User: The target is a 2Fe-2S iron-sulfur cluster-binding protein from Actinomycetes.

Its sequence is: MIIVHDRKDVRHEFDVPEGKALMLQLRPKKIGIIGLCNGNAACGTCHVYVEKEWLDRLPEPDEYEAEMLEEVVERRENSRLACQVEYRAELDGLEMTVAHRS

The starting design, an 86-residue minibinder, is: KTYEERDELEWSPEELRRLFGRTVRRFLIRIEKARGNKRRVKHLARDMLAFLQTMYNVFRGAGELSSEIRETIERNRRFGIWLLNN

Backbone model:
């Protein structure tokens, strides 16, 4: 399961299948994850802030994600694109916050 | 349609135009880098076409569908369709 804080600071818990991008699982939840480019790291509308304790457990952003992150609004050191993070069982309890704007 | 149902997300006209422009540019870059991989190119083209349709609806609904934005959408829509057919 994962923990997501939406733009209204409401905490949600979701069960997500392994091996799927988080954006695809979160988009239908209507909590601020949009994914306009459908996971191609091209739009930034799946921008999240990953809690520090979890950040180092994720693979580093690739070139495309890193370049897109340079253009998101209010980029932080813990910014990631949810379309580029696949859920795995070792990430159980992964916690993030939906970015205020993309 | 899902995007449009999130009216609580307030995007200024400038923010919408910036989002639109950078996303189209990023799609075109990824398509060019995928040259020679027909399956990947067609996948990107389908996703770009869906994005263009969504943005058309968003700009139209916001009263922000300028002739420039319309032309950019139409040009890249024709390109996406060409990619699917070639």

What is the site like?

Model: It is mostly loops, presenting hydrophobic Ile34 and Leu36, the stretch from Cys37 to Thr45, and Arg101 and Ser102. A target helix adds Tyr64, Met68 and acidic Glu63, Glu67 and Glu71. All structures and binding outcomes here are computed, not measured.

User: Taking the best design so far as the parent each time, categorise Glu8Arg + Phe27His: affinity-enhancing, affinity-reducing or affinity-neutral.

Model: Predicted to be affinity-reducing. Binder position 8 loses its salt bridge to target Lys8. His27 still meets target Cys37, but hydrogen-bonds to Asn40 instead of packing against it. Either replacement could be responsible.

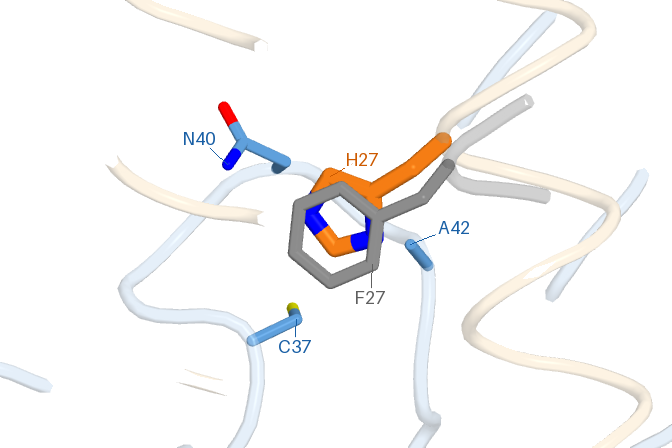
Phe27His beside target Cys37, Asn40 and Ala42, with the old side chain gray, the new one orange and target residues blue. Here and below, any dashes link polar atoms that lie close in one sampled model; only those that persist from model to model count as bonds in the text.

User: Is Thr23Trp expected to enhance or reduce affinity?

Model: Expected to reduce it. Threonine fits against target Ala42 and Cys43, bonding to the Ala42 backbone. Tryptophan contacts Leu36, Cys43 and Thr45, while binder Leu19 loses the latter two and Arg22 its Cys43 bond. The large ring probably crowds its neighbours.

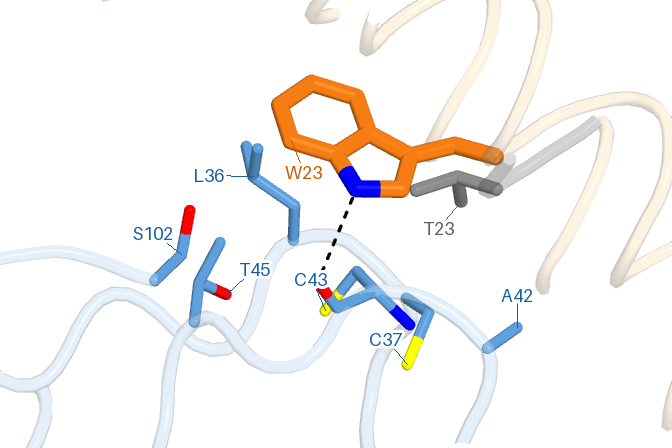
Thr23Trp among target Leu36, Ala42, Cys43 and Thr45.

User: Predict the effect of Tyr3Met on complex formation.

Model: Predicted to leave it essentially unaffected. Neither side chain at this spot in the binder's first helix keeps a lasting target contact.

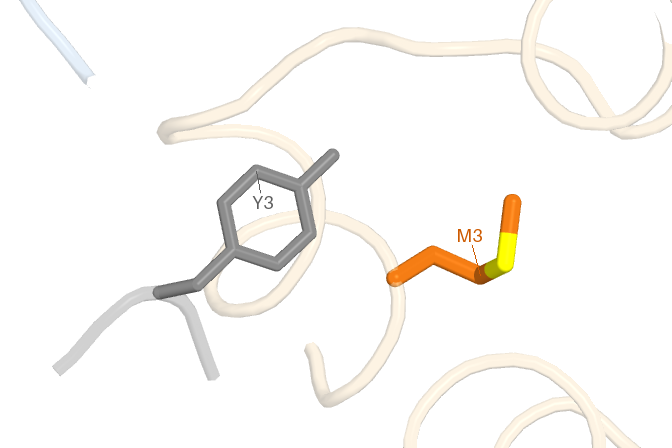
Tyr3Met, with the old binder overlaid on the new pose and no target residue close enough to draw.

User: Summarise the binding consequence of Arg30Tyr.

Model: Enhanced binding is predicted, and this candidate becomes the parent. From the binder's second helix, arginine hydrogen-bonds to the target backbone at Asn40 and Ala41. Tyrosine bonds at Ala41 and Tyr64 and lies against both, plus Ala42, which binder Phe27 now also reaches. A rigid ring with a hydroxyl seems suited to bridging the target's loop and helix.

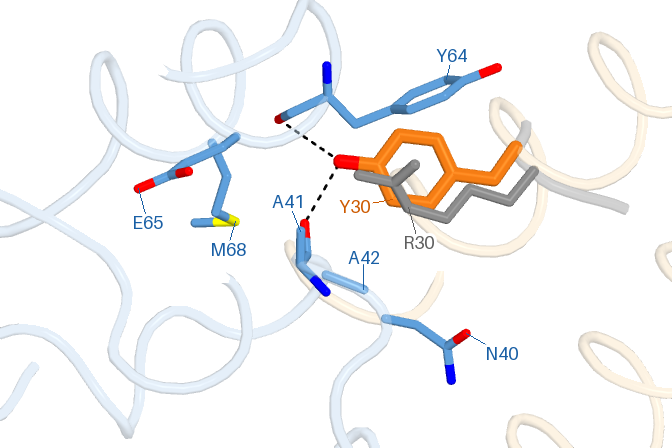
Arg30Tyr with target Asn40, Ala41, Ala42 and Tyr64.

User: How would you categorise Phe27Met + Phe51Met?

Model: Affinity-neutral, as modelled. Met27 keeps target Asn40 and Ala42 but loses Cys37. Met51 stays on target Leu36, joined by binder Thr23, Thr54 and Met55, although Thr23 lets go of Ala42. Gains and losses may cancel.

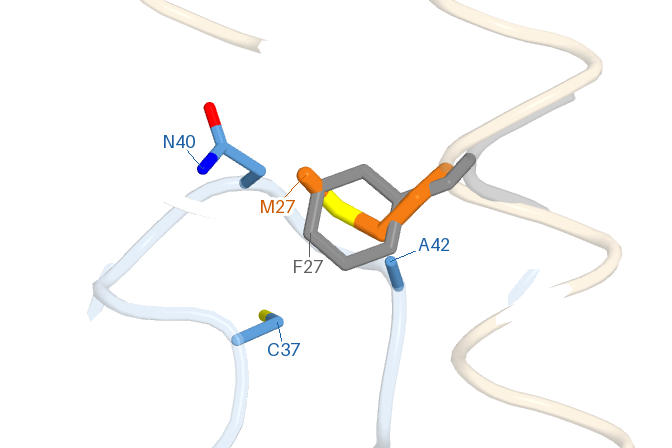
Phe27Met beside target Cys37, Asn40 and Ala42.

User: Should His43Lys + Arg60Lys enhance or reduce affinity?

Model: Expected to do neither. Both sit in the binder's third helix, where position 43 only grazes the target around Asn40 and position 60 has no stable partner, before or after.

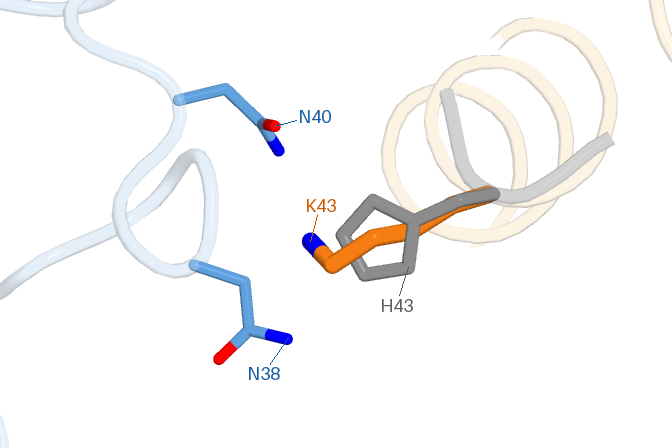
His43Lys near target Asn38 and Asn40.

User: Predict how Glu4Val + Glu8Leu affects complex formation.

Model: It is predicted to be favoured, making this the parent. Neither glutamate holds a persistent contact in the preceding parent, whereas valine and leucine both settle against target Ile34. Binder Tyr3 also gains target Lys30. The first helix plausibly benefits from covering a hydrophobic patch, though the replacements' contributions cannot be separated.

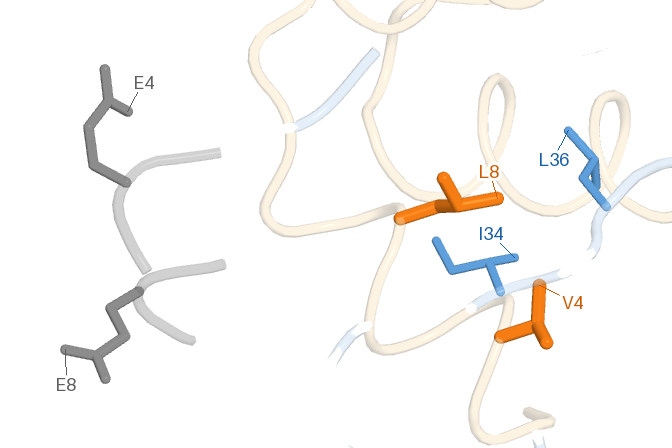
Glu4Val + Glu8Leu near target Ile34 and Leu36, with the old binder overlaid on the new pose.

User: Summarise what Trp11Tyr + Thr54Tyr does to binding.

Model: Reduced binding is predicted. In the binder's loop, Tyr11 retains target Arg101 and Ser102 but lacks tryptophan's contact with Ile34, which binder Val4 also loses. Position 54 stays on target Leu36. Uncovering Ile34 may be the cost, but so may the bulk of Tyr54.

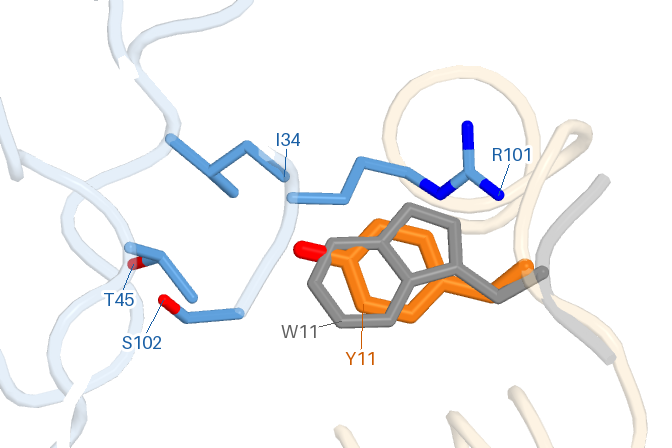
Trp11Tyr with target Ile34, Thr45, Arg101 and Ser102.

User: Categorise Asp7Glu + Phe51Met.

Model: Predicted to be affinity-enhancing, so both are carried forward. Binder position 7 remains on target Ile34 and position 51 on Leu36, where binder Met55 joins it. Flexible methionine may let the third helix fit more closely, but Phe51Met also appears in an earlier neutral pair and cannot take sole credit.

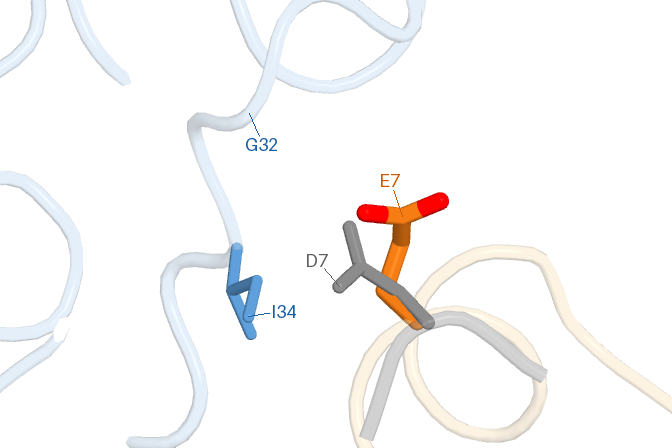
Asp7Glu beside target Gly32 and Ile34.

User: Is Thr54Val expected to be enhancing or reducing?

Model: Expected to be neither. These similarly sized side chains both rest on target Leu36, suggesting that the hydroxyl is dispensable.

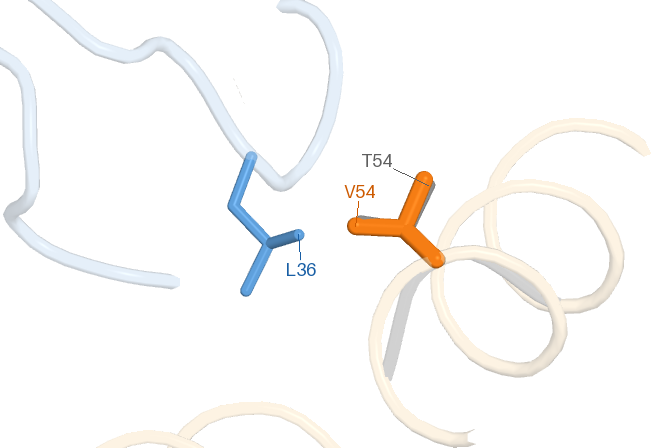
Thr54Val beside target Leu36.

User: What is predicted for complex formation with Trp11Asp + Arg25His?

Model: Little change is predicted. Asp11 trades tryptophan's packing on target Ile34, Arg101 and Ser102 for a salt bridge to Arg101, which binder Glu15 gives up. His25 loses arginine's bridge to target Glu71. The contacts do not clearly explain why these losses are tolerated.

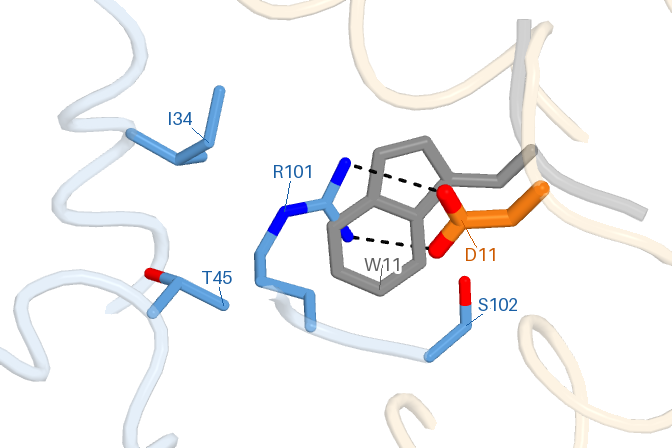
Trp11Asp with target Ile34, Arg101 and Ser102.

User: Summarise the consequence of Arg22Leu + Phe27Trp.

Model: Reduced binding, by prediction. Leu22 still touches target Met68 and Glu71 but cannot make arginine's hydrogen bonds to the Cys43 and Ser102 backbones. Trp27 keeps phenylalanine's partners, while binder Asp47 loses target Asn38. Both lost bonds and added bulk could contribute.

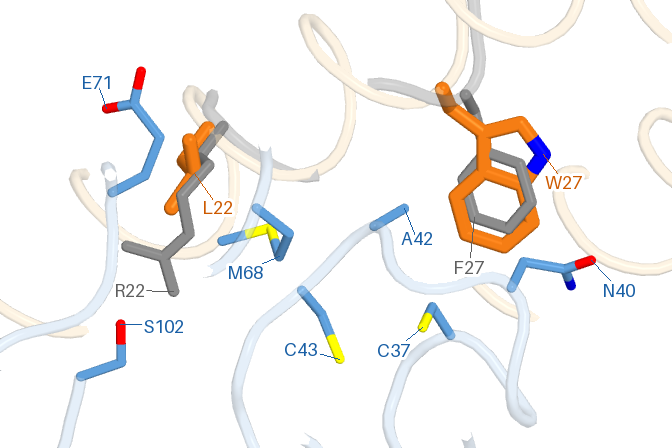
Arg22Leu + Phe27Trp with target Cys37, Asn40, Cys43, Met68, Glu71 and Ser102.

User: Which category fits Tyr30Leu?

Model: Affinity-neutral in the predictions. Leucine lies against target Asn40 and Tyr64 without tyrosine's bonds to the Ala41 and Tyr64 backbones. Binder Arg26 takes those over, perhaps compensating, while losing its bridge to target Glu71.

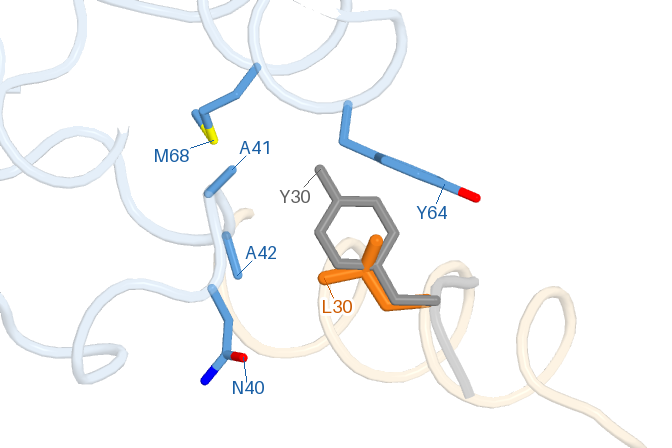
Tyr30Leu with target Asn40, Ala41 and Tyr64.

User: Would Glu15Gln + Arg25Ser enhance or reduce affinity?

Model: Neither is expected. The binder's second helix loses salt bridges from position 15 to target Arg101 and from 25 to Glu71. Such pairs often add little when water competes for them, which may apply here.

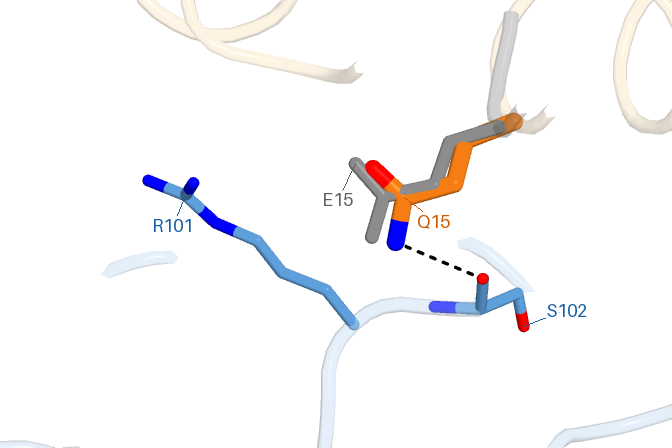
Glu15Gln near target Arg101 and Ser102.

User: Predict the outcome of Tyr3Gly + Arg18Val.

Model: Complex formation is predicted to stay about the same. Gly3 gives up tyrosine's contact with target Lys30 and its bond to the Gly32 backbone, though binder Glu7 picks up Lys30. Arg18 only brushes target Val73, so valine has little to lose.

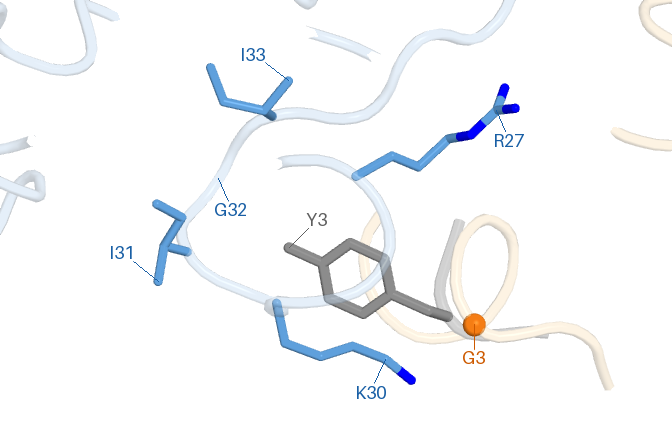
Tyr3Gly near target Arg27, Lys30 and Gly32.

User: Sum up binding for Thr23Leu + Tyr30Val.

Model: Greatly reduced binding is predicted. Leu23 adds target Leu36, but binder Leu19 loses Cys43, echoing Thr23Trp. Val30 retains only packing against target Tyr64, and binder Phe27 loses Asn40. Since leucine at 30 is tolerated without tyrosine's hydrogen bonds, crowding at 23, valine's shorter reach, or both are likelier causes.

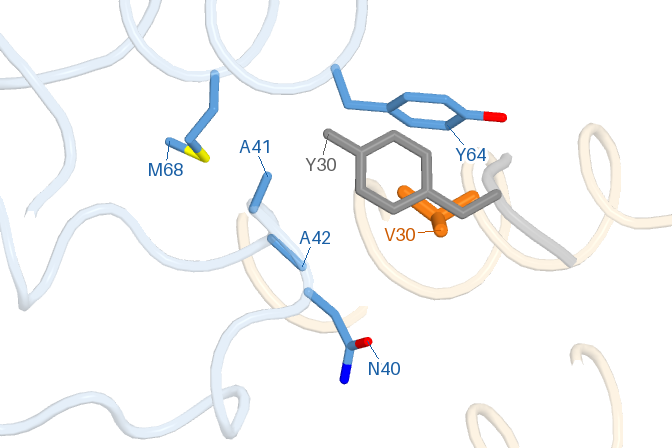
Tyr30Val with target Asn40, Ala41, Ala42 and Tyr64.

User: Categorise Phe27Trp + Met51Ile.

Model: Computed to be affinity-reducing. Phenylalanine nestles against target Cys37, Asn40 and Ala42, whereas tryptophan merely skims Ala42. Ile51 keeps target Leu36 and adds Cys37, but binder Leu44 loses Asn40 and Asp47 its bond to Asn38. Together the new shapes apparently fit this loop less well.

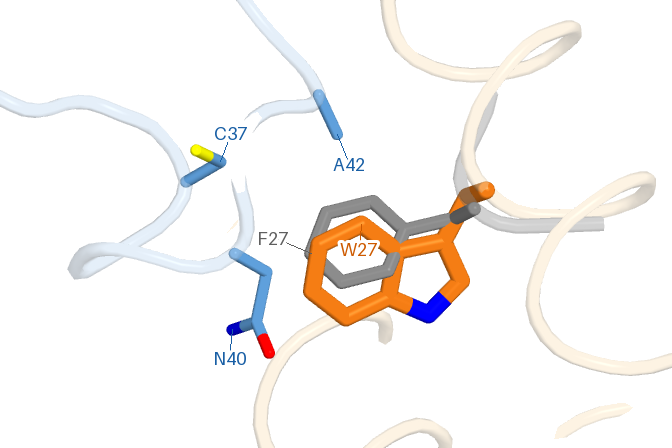
Phe27Trp beside target Cys37, Asn40 and Ala42.

User: Is Tyr3Phe expected to enhance or reduce affinity?

Model: Expected to do neither. The bond to the target's Gly32 backbone disappears, but the ring stays on Lys30 and also meets the target's Arg27.

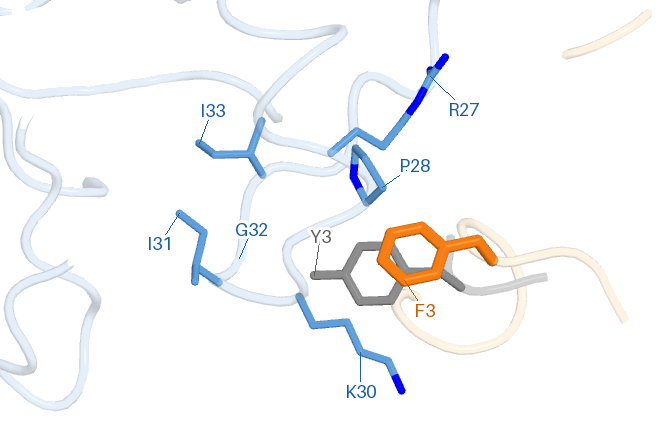
Tyr3Phe near target Arg27, Lys30 and Gly32.

User: Which candidate is best overall?

Model: The one carrying Glu4Val + Asp7Glu + Glu8Leu + Arg30Tyr + Phe51Met, predicted to bind far better than the start.

Its sequence is: KTYVERELLEWSPEELRRLFGRTVRRFLIYIEKARGNKRRVKHLARDMLAMLQTMYNVFRGAGELSSEIRETIERNRRFGIWLLNN

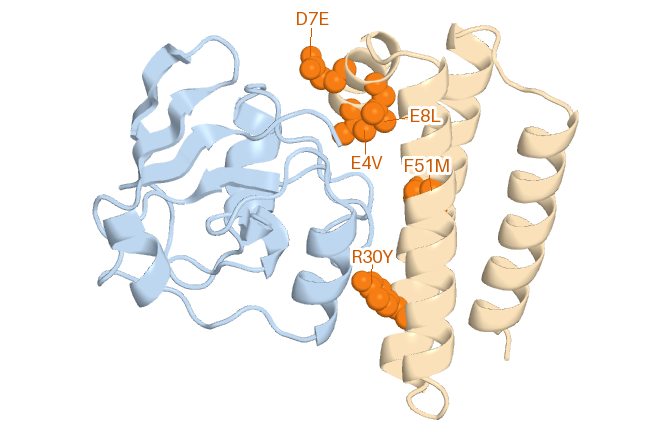
The whole final complex, with the target pale blue, the binder pale orange and side chains that differ from the start as orange spheres.

User: What does this target want from a binder?

Model: The predictions favour hydrophobic cover for target Ile34, from binder Val4 and Leu8, and for target Leu36, from binder Leu19, Met51 and Met55. Along the binder's second helix, they favour small threonine at 23, phenylalanine at 27, and tyrosine or leucine at 30. They also lean towards keeping binder Arg22 bonded to the target backbone and Asp47 to target Asn38 and Asn40, although neither is tested alone.

Binder positions 3, 15, 18, 25, 43 and 60 appear tolerant. The predictions argue against bulk at 23 and, on evidence from paired replacements only, against histidine or tryptophan at 27, leucine at 22 and valine at 30.